Client: My target is a DUF6869 domain-containing protein from Sphingomonadaceae: MDTSHEKIAADWIIYARSTRLSSDDEHERGWVLYELARSNPEVAWQVISKLVNSYAEADLFSDDETEAKAVLSNLAAGPFEELLAEHGPVFIERLEAAARQDRRLFWTLGCIWKNSMTDEIWSRVHAAAGRISR

The starting binder is this nanobody: QVQLVETGGGLVQPGGSLKLSCAASGSPVSDYLMGWYRQAPGKQRELVATMFPNGITFSEDSVKGRFTISRDNAKNTVYLQMNSLKPEDTAVYYCNAQRVGRDLKNYWGQGTQVTVSS

Folding the sequences together gives this model.
């Protein structure tokens, strides 16, 4: 396991686990993964994958208010969305394959917004996770 | 804050259908992870179906193919269409709204009883 990836993931968790106003230090920790999503997308993908794998399905598919939901929903609406907006064609097939095998990734995709994604990438994100709704 | 009111429960024979409604007020349903949960007597509450903020849906294996969650943003309402009902589906059904990407909070309706019996 790459220790730099582990640190980046841990820093994201610190930043994202609270939806309250972050300190400057916590904000800078989370910014690294945003920058990687644009500049080094393979590392970003690996860190995103590690974060998804850090939690159990039960932490997501339940009525509990869990760290997993905070971390993964903010990841989805932030760096993951950015990765797909900037580099969607590179990752979309991997995303499709992984979502079929991992309900945690499926849950995370439910929290992604279209943002600046092309219609083609957005349509495939929805198809990977299920039916498209209005 | 969002307030949720479930309707549409009742007594139905096995094989029958019901459509549950969860009318929301105070906030748009599209801002929330919306869910249907159910609780049978003596059992823990369990997730049945989820409508994600972006419109993606999920249904548990026990109801997959029989129950469908849907959303009408103009009416600010989430639905659960329940087909091919079985006695095992007898429970109180609850609508849930969970804010994600911000302070996590669960909001619950009061529930609606579904009874599947001949």

Where do they meet?

Consultant: At a largely helical site. The binder's CDR2 lies against target F106, W107, G110 and H126, while CDR3 follows the stretch from D63 to S73. Framework residues meet target F61, S62, D63 and R103. Numbering is sequential along each chain and follows no antibody scheme. Every structure and binding effect here is a computational prediction, with nothing measured.

Client: How does N to S at position 54 fare against the starting design?

Consultant: It is predicted to fare far worse. Binder N54 hydrogen-bonds to the backbone of target L109, G110 and I112 and rests against W122. The mutant has no reliable placement on the target. Serine is probably too short to reproduce the amide's network.

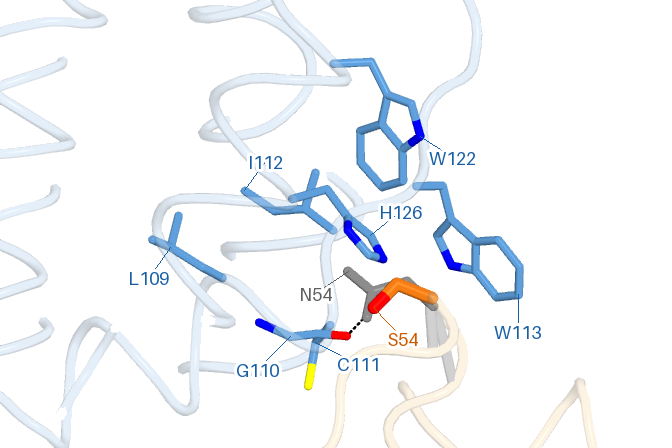
N to S at position 54, with the old side chain gray, the new one orange and target residues, including L109, G110 and I112, blue. Throughout, dashed lines are the polar contacts of just the one model drawn; the description keeps to bonds found in a majority of the models.

Client: What are D to G at position 103 and L to G at position 104 likely to do to binding?

Consultant: They are expected to diminish it sharply. Binder D103 only grazes target T19, but L104 lies against E65, T66, K69 and A70. No convincing complex emerges with the glycines. Lost packing or a floppier CDR3 could be responsible.

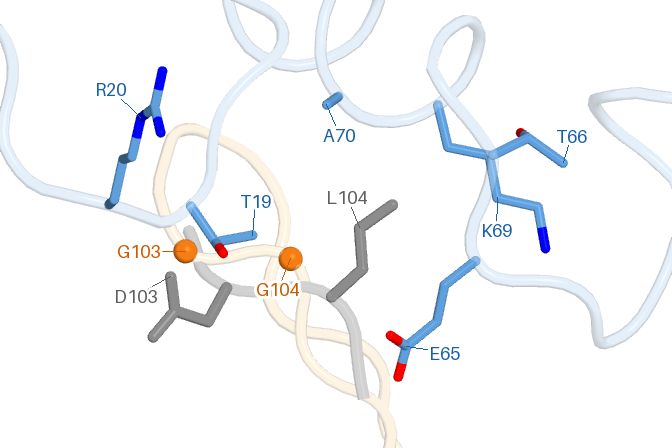
D to G at position 103 and L to G at position 104, with target T19, E65 and K69.

Client: Is L to R at position 104 with N to G at position 106 beneficial, detrimental or neutral?

Consultant: Strongly detrimental, by prediction. Binder N106 hydrogen-bonds to the backbone of target D63, and its own backbone bonds to E65. Glycine removes the amide, while arginine would bring positive charge near target K69. Either might explain why the docking becomes uncertain.

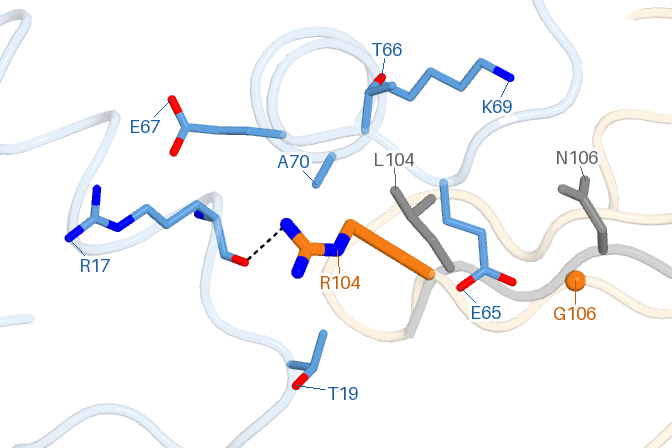
L to R at position 104 and N to G at position 106, with target E65, K69 and A70.

Client: In which direction do P to S at position 53 and N to S at position 54 push binding?

Consultant: Steeply downward in the prediction, leaving no dependable pose. Binder P53 normally sits against target W113. Serine at 54 is already very damaging alone, so the cost of losing the proline is unknown.

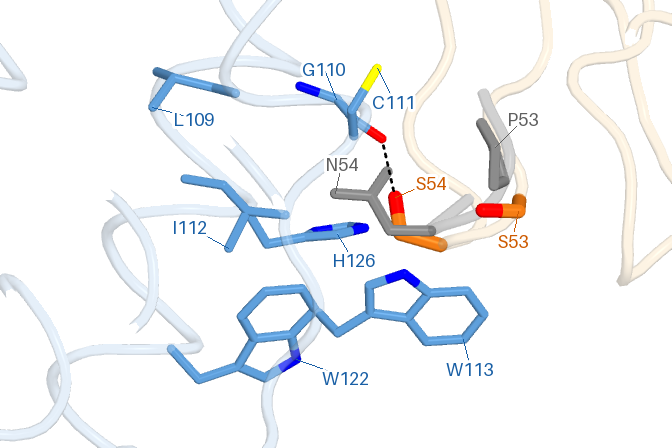
P to S at position 53 and N to S at position 54, with target G110, W113 and W122.

Client: How does N to D at position 106 fare?

Consultant: Far worse, as modelled, with no trustworthy complex. Aspartate keeps asparagine's shape, but its side chain cannot donate a hydrogen bond to the backbone of target D63. Its charge is probably also unwelcome beside the target's acidic D63, D64 and E65.

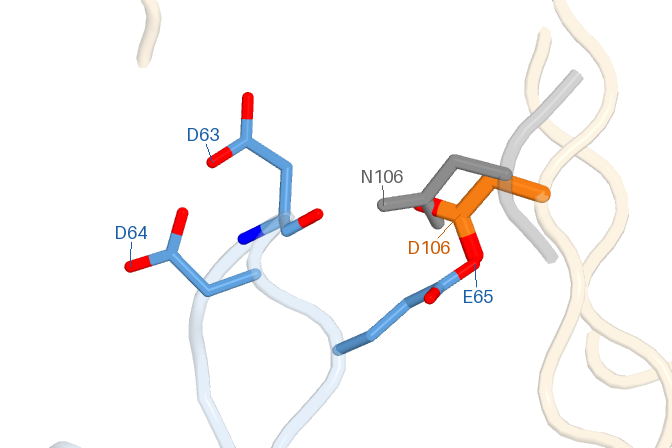
N to D at position 106, with target D63, D64 and E65.

Client: What are I to R at position 56 and L to R at position 104 likely to do?

Consultant: Greatly diminish predicted binding. Binder I56 nestles among target F106, G110, H126 and A129, a mostly nonpolar patch where burying a charge should be costly. The mutant's placement is unresolved, however, and neither arginine can be blamed separately.

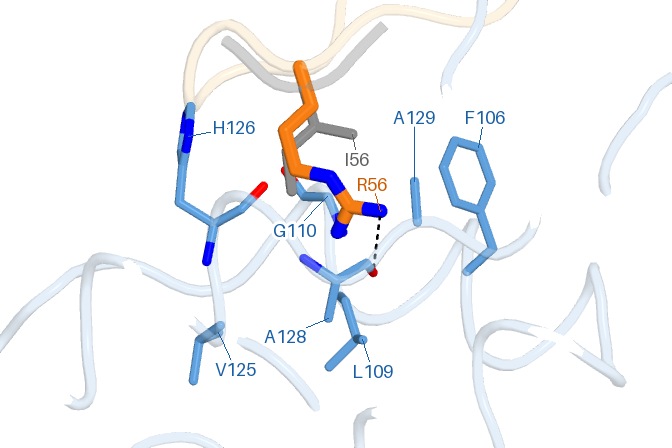
I to R at position 56, with target F106, H126 and A129.

Client: Which label suits I to M at position 56?

Consultant: Beneficial, by a large predicted margin, so this becomes the running best. Methionine keeps isoleucine's partners and also reaches target L109 and G130. Its longer, unbranched chain seems to fit the patch more closely. Binder N54 gains a backbone-to-backbone hydrogen bond with target G110, although binder E60 loses its salt bridge to target R103.

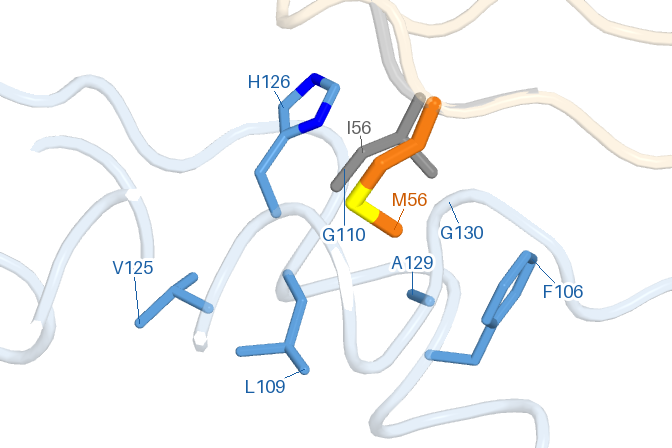
I to M at position 56, with target F106, L109, H126 and G130.

Client: With M56 carried forward, which way do T to M at position 57 and L to T at position 104 push binding?

Consultant: Nowhere much in the prediction, so neither is kept. Binder residue 57 only brushes the target either way. In the running best, L104 touches target E65 and A70, whereas threonine touches K69 and A70. Leucine therefore appears replaceable here.

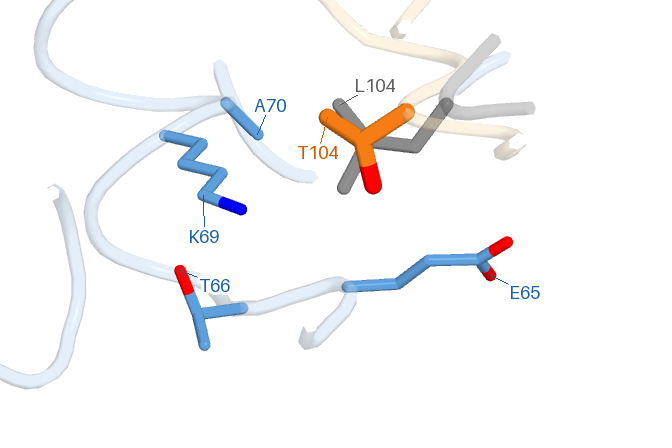
L to T at position 104, with target E65, K69 and A70.

Client: How does N to H at position 54 with F to L at position 58 fare?

Consultant: It is computed to fare far worse, with no clear way to dock. Histidine's ring may not fit where binder N54 bonds to the target backbone. Binder F58 had been lying against target F61, F106, S133 and R134, and this pair cannot separate the two effects.

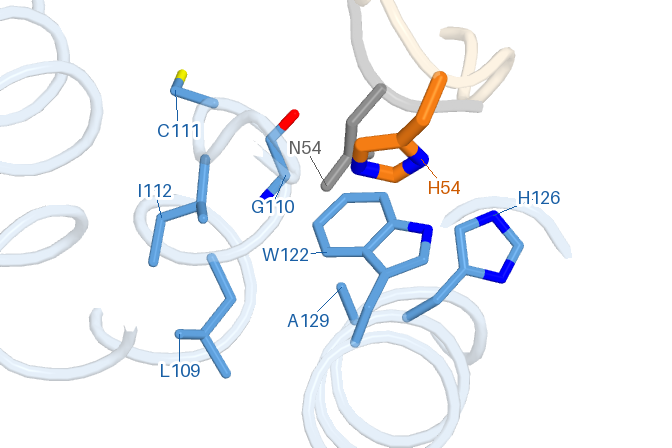
N to H at position 54, with target L109, G110 and I112.

Client: What's N to A at position 106 likely to do?

Consultant: Diminish modelled binding a great deal. Alanine keeps the backbone hydrogen bond to target E65 and packs against that residue, but the bond to the backbone of target D63 disappears. Binder Y37 loses its own bond to that backbone too. Since alanine adds no charge, the amide itself appears to matter.

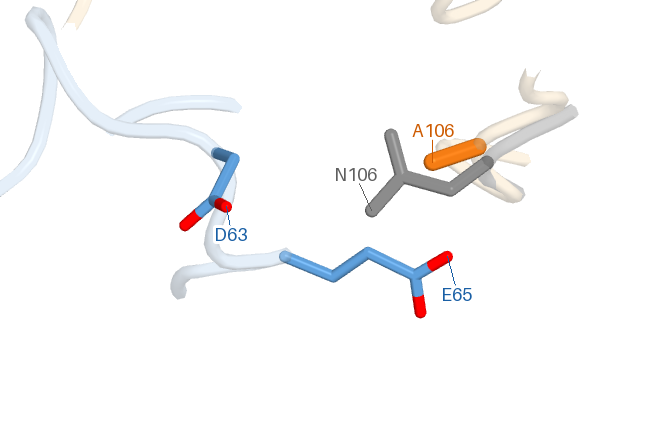
N to A at position 106, with target D63 and E65.

Client: Choose a label for V to M at position 100 with G to Y at position 101.

Consultant: Beneficial, by prediction, and both join the running best. Methionine keeps valine's contacts with target S73 and W107 and adds K69. Glycine offered just a backbone hydrogen bond to target S73. Tyrosine retains it, adds another to N74, and lies against S73, N74, A77 and C111. Its hydroxyl bonds to target W113 and the backbone of C111. A ring with a polar tip plausibly suits this mixed surface, though the gain belongs to the pair.

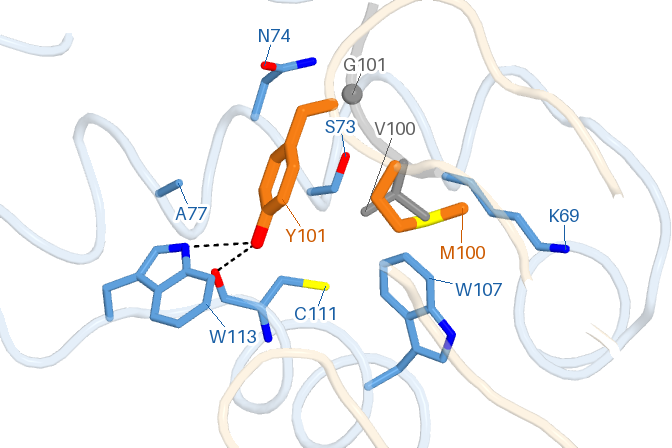
V to M at position 100 and G to Y at position 101, with target S73, N74, C111 and W113.

Client: In which direction do Q to D at position 98 and D to N at position 103 push binding?

Consultant: Far downward, as computed, and no credible pose remains. Binder Q98 hydrogen-bonds to target K69 and the backbone of S62, while binder D103 hardly meets target T19. Aspartate might seem a match for K69, but repulsion from nearby target D63 and D64 could outweigh that. The second mutation may also contribute.

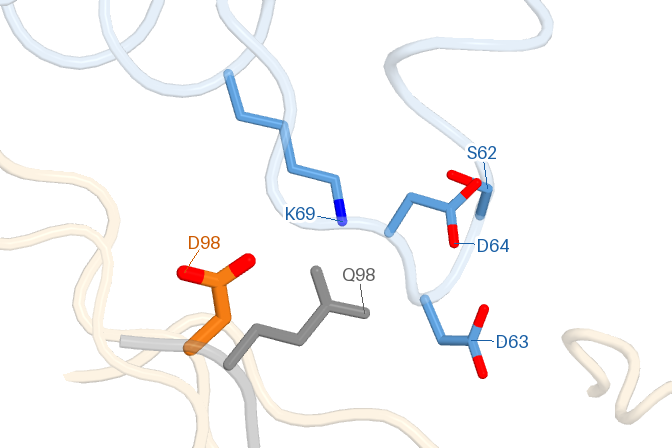
Q to D at position 98, with target S62, D63, D64 and K69.

Client: How does S to K at position 30 with M to I at position 56 fare?

Consultant: Worse than the running best, the prediction says. Binder S30 skims target W113, and lysine finds no lasting partner. Isoleucine gives up target L109, and binder N54 loses its backbone-to-backbone bond with target G110. That mirrors the earlier gain, making position 56 the likelier cause.

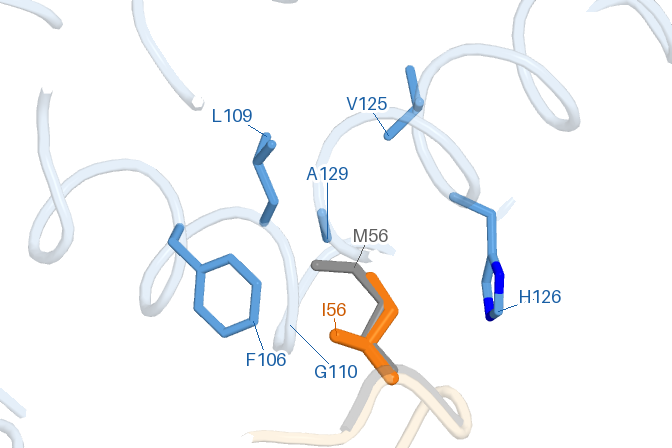
M to I at position 56, with target F106, L109 and G110.

Client: What are Q to L at position 98 and M to P at position 100 likely to do?

Consultant: They are expected to enhance binding, and both are carried forward. Leucine trades glutamine's hydrogen bonds for packing against target K69. Proline gives up methionine's packing and only grazes target S73. Elsewhere, binder R102 gains a hydrogen bond to target Y15, and binder L104 and N106 settle against target K69 and E65 respectively, while binder Y37, N54 and Y101 lose some hydrogen bonding. The contacts alone don't explain the gain; proline may stiffen CDR3 in a useful shape.

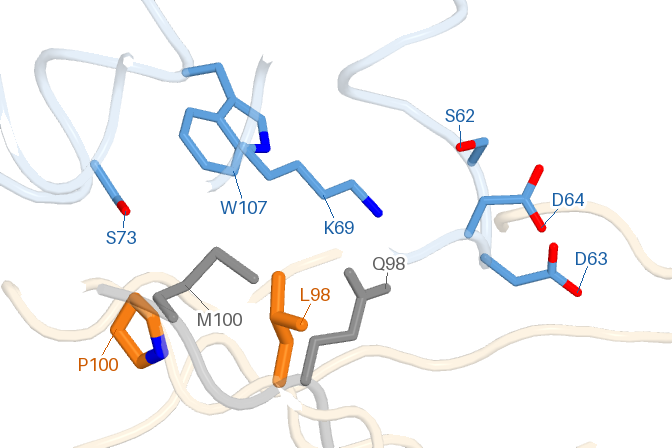
Q to L at position 98 and M to P at position 100, with target K69, S73 and W107.

Client: Is F to L at position 58 alone beneficial, detrimental or neutral?

Consultant: Roughly neutral in the prediction, so F58 stays. Leucine still meets target F61 and F106, exchanging R103 for I132. Binder N54 regains its backbone bond to target G110, while binder D61 loses a salt bridge to target R103. A hydrophobic side chain seems sufficient, which points to histidine at 54 as the trouble in the earlier pair.

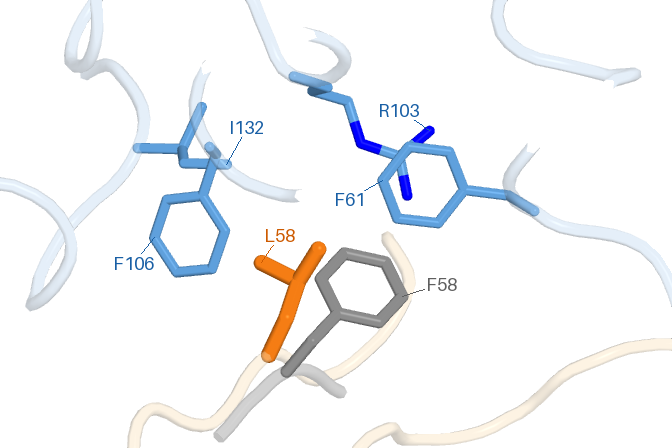
F to L at position 58, with target F61, F106 and I132.

Client: Which way do T to M at position 57 and R to Y at position 102 push binding?

Consultant: Predicted binding stays about level, and the running best stands. Binder residue 57 remains at the fringe of target F106. Binder R102 rests on target Y15 and hydrogen-bonds to it and to the backbone of Y15 and S18. Tyrosine keeps a bond to Y15 and leans on target T19 and N74, perhaps an even trade.

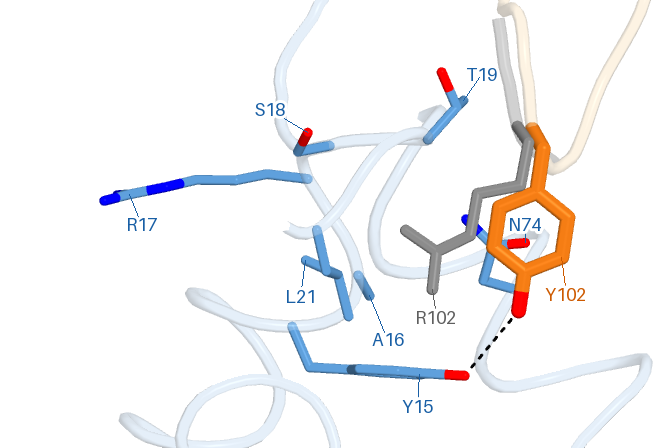
R to Y at position 102, with target Y15, S18, T19 and N74.

Client: How does G to L at position 55 fare?

Consultant: Worse, as modelled, so glycine stays. Both residues scarcely reach target H126, and binder Y101 even regains its backbone bond to target N74. The contacts don't account for the loss; the CDR2 turn may need backbone angles that favor glycine.

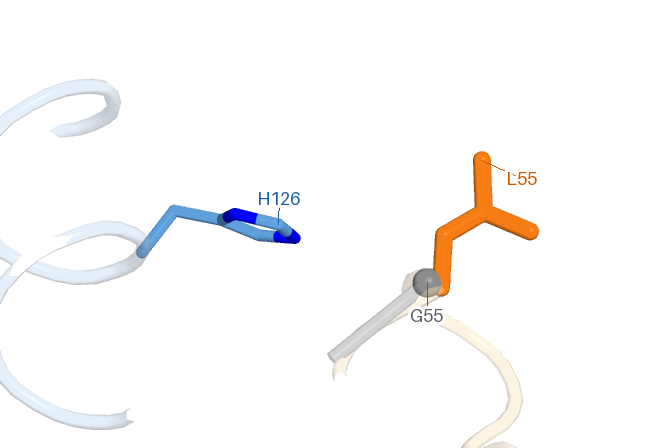
G to L at position 55, with target H126.

Client: Which design is best overall?

Consultant: The one with I to M at position 56, Q to L at position 98, V to P at position 100 and G to Y at position 101. It is predicted to bind far better than the start, with a confidently modelled interface: QVQLVETGGGLVQPGGSLKLSCAASGSPVSDYLMGWYRQAPGKQRELVATMFPNGMTFSEDSVKGRFTISRDNAKNTVYLQMNSLKPEDTAVYYCNALRPYRDLKNYWGQGTQVTVSS

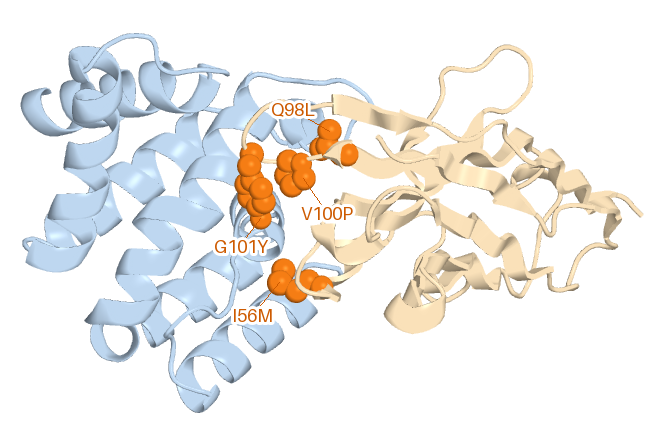
The final complex, with the target pale blue, the binder pale orange and side chains that differ from the start as orange spheres.

Client: So what does this target want from a binder?

Consultant: The predictions favor asparagines at binder positions 54 and 106, each bonding to the target's backbone, and a flexible, nonpolar methionine at 56. In CDR3 they favor tyrosine at 101, reaching target C111 and W113, along with leucine at 98 and proline at 100, although these all arrive in paired mutations. Binder position 58 accepts phenylalanine or leucine, and 57, 102 and 104 show some latitude.

They argue against replacing either asparagine, putting leucine in place of binder G55, or bringing aspartate near the target's acidic D63 to E65 loop. On less direct evidence, they also discourage arginine at binder position 56 and paired glycines at 103 and 104.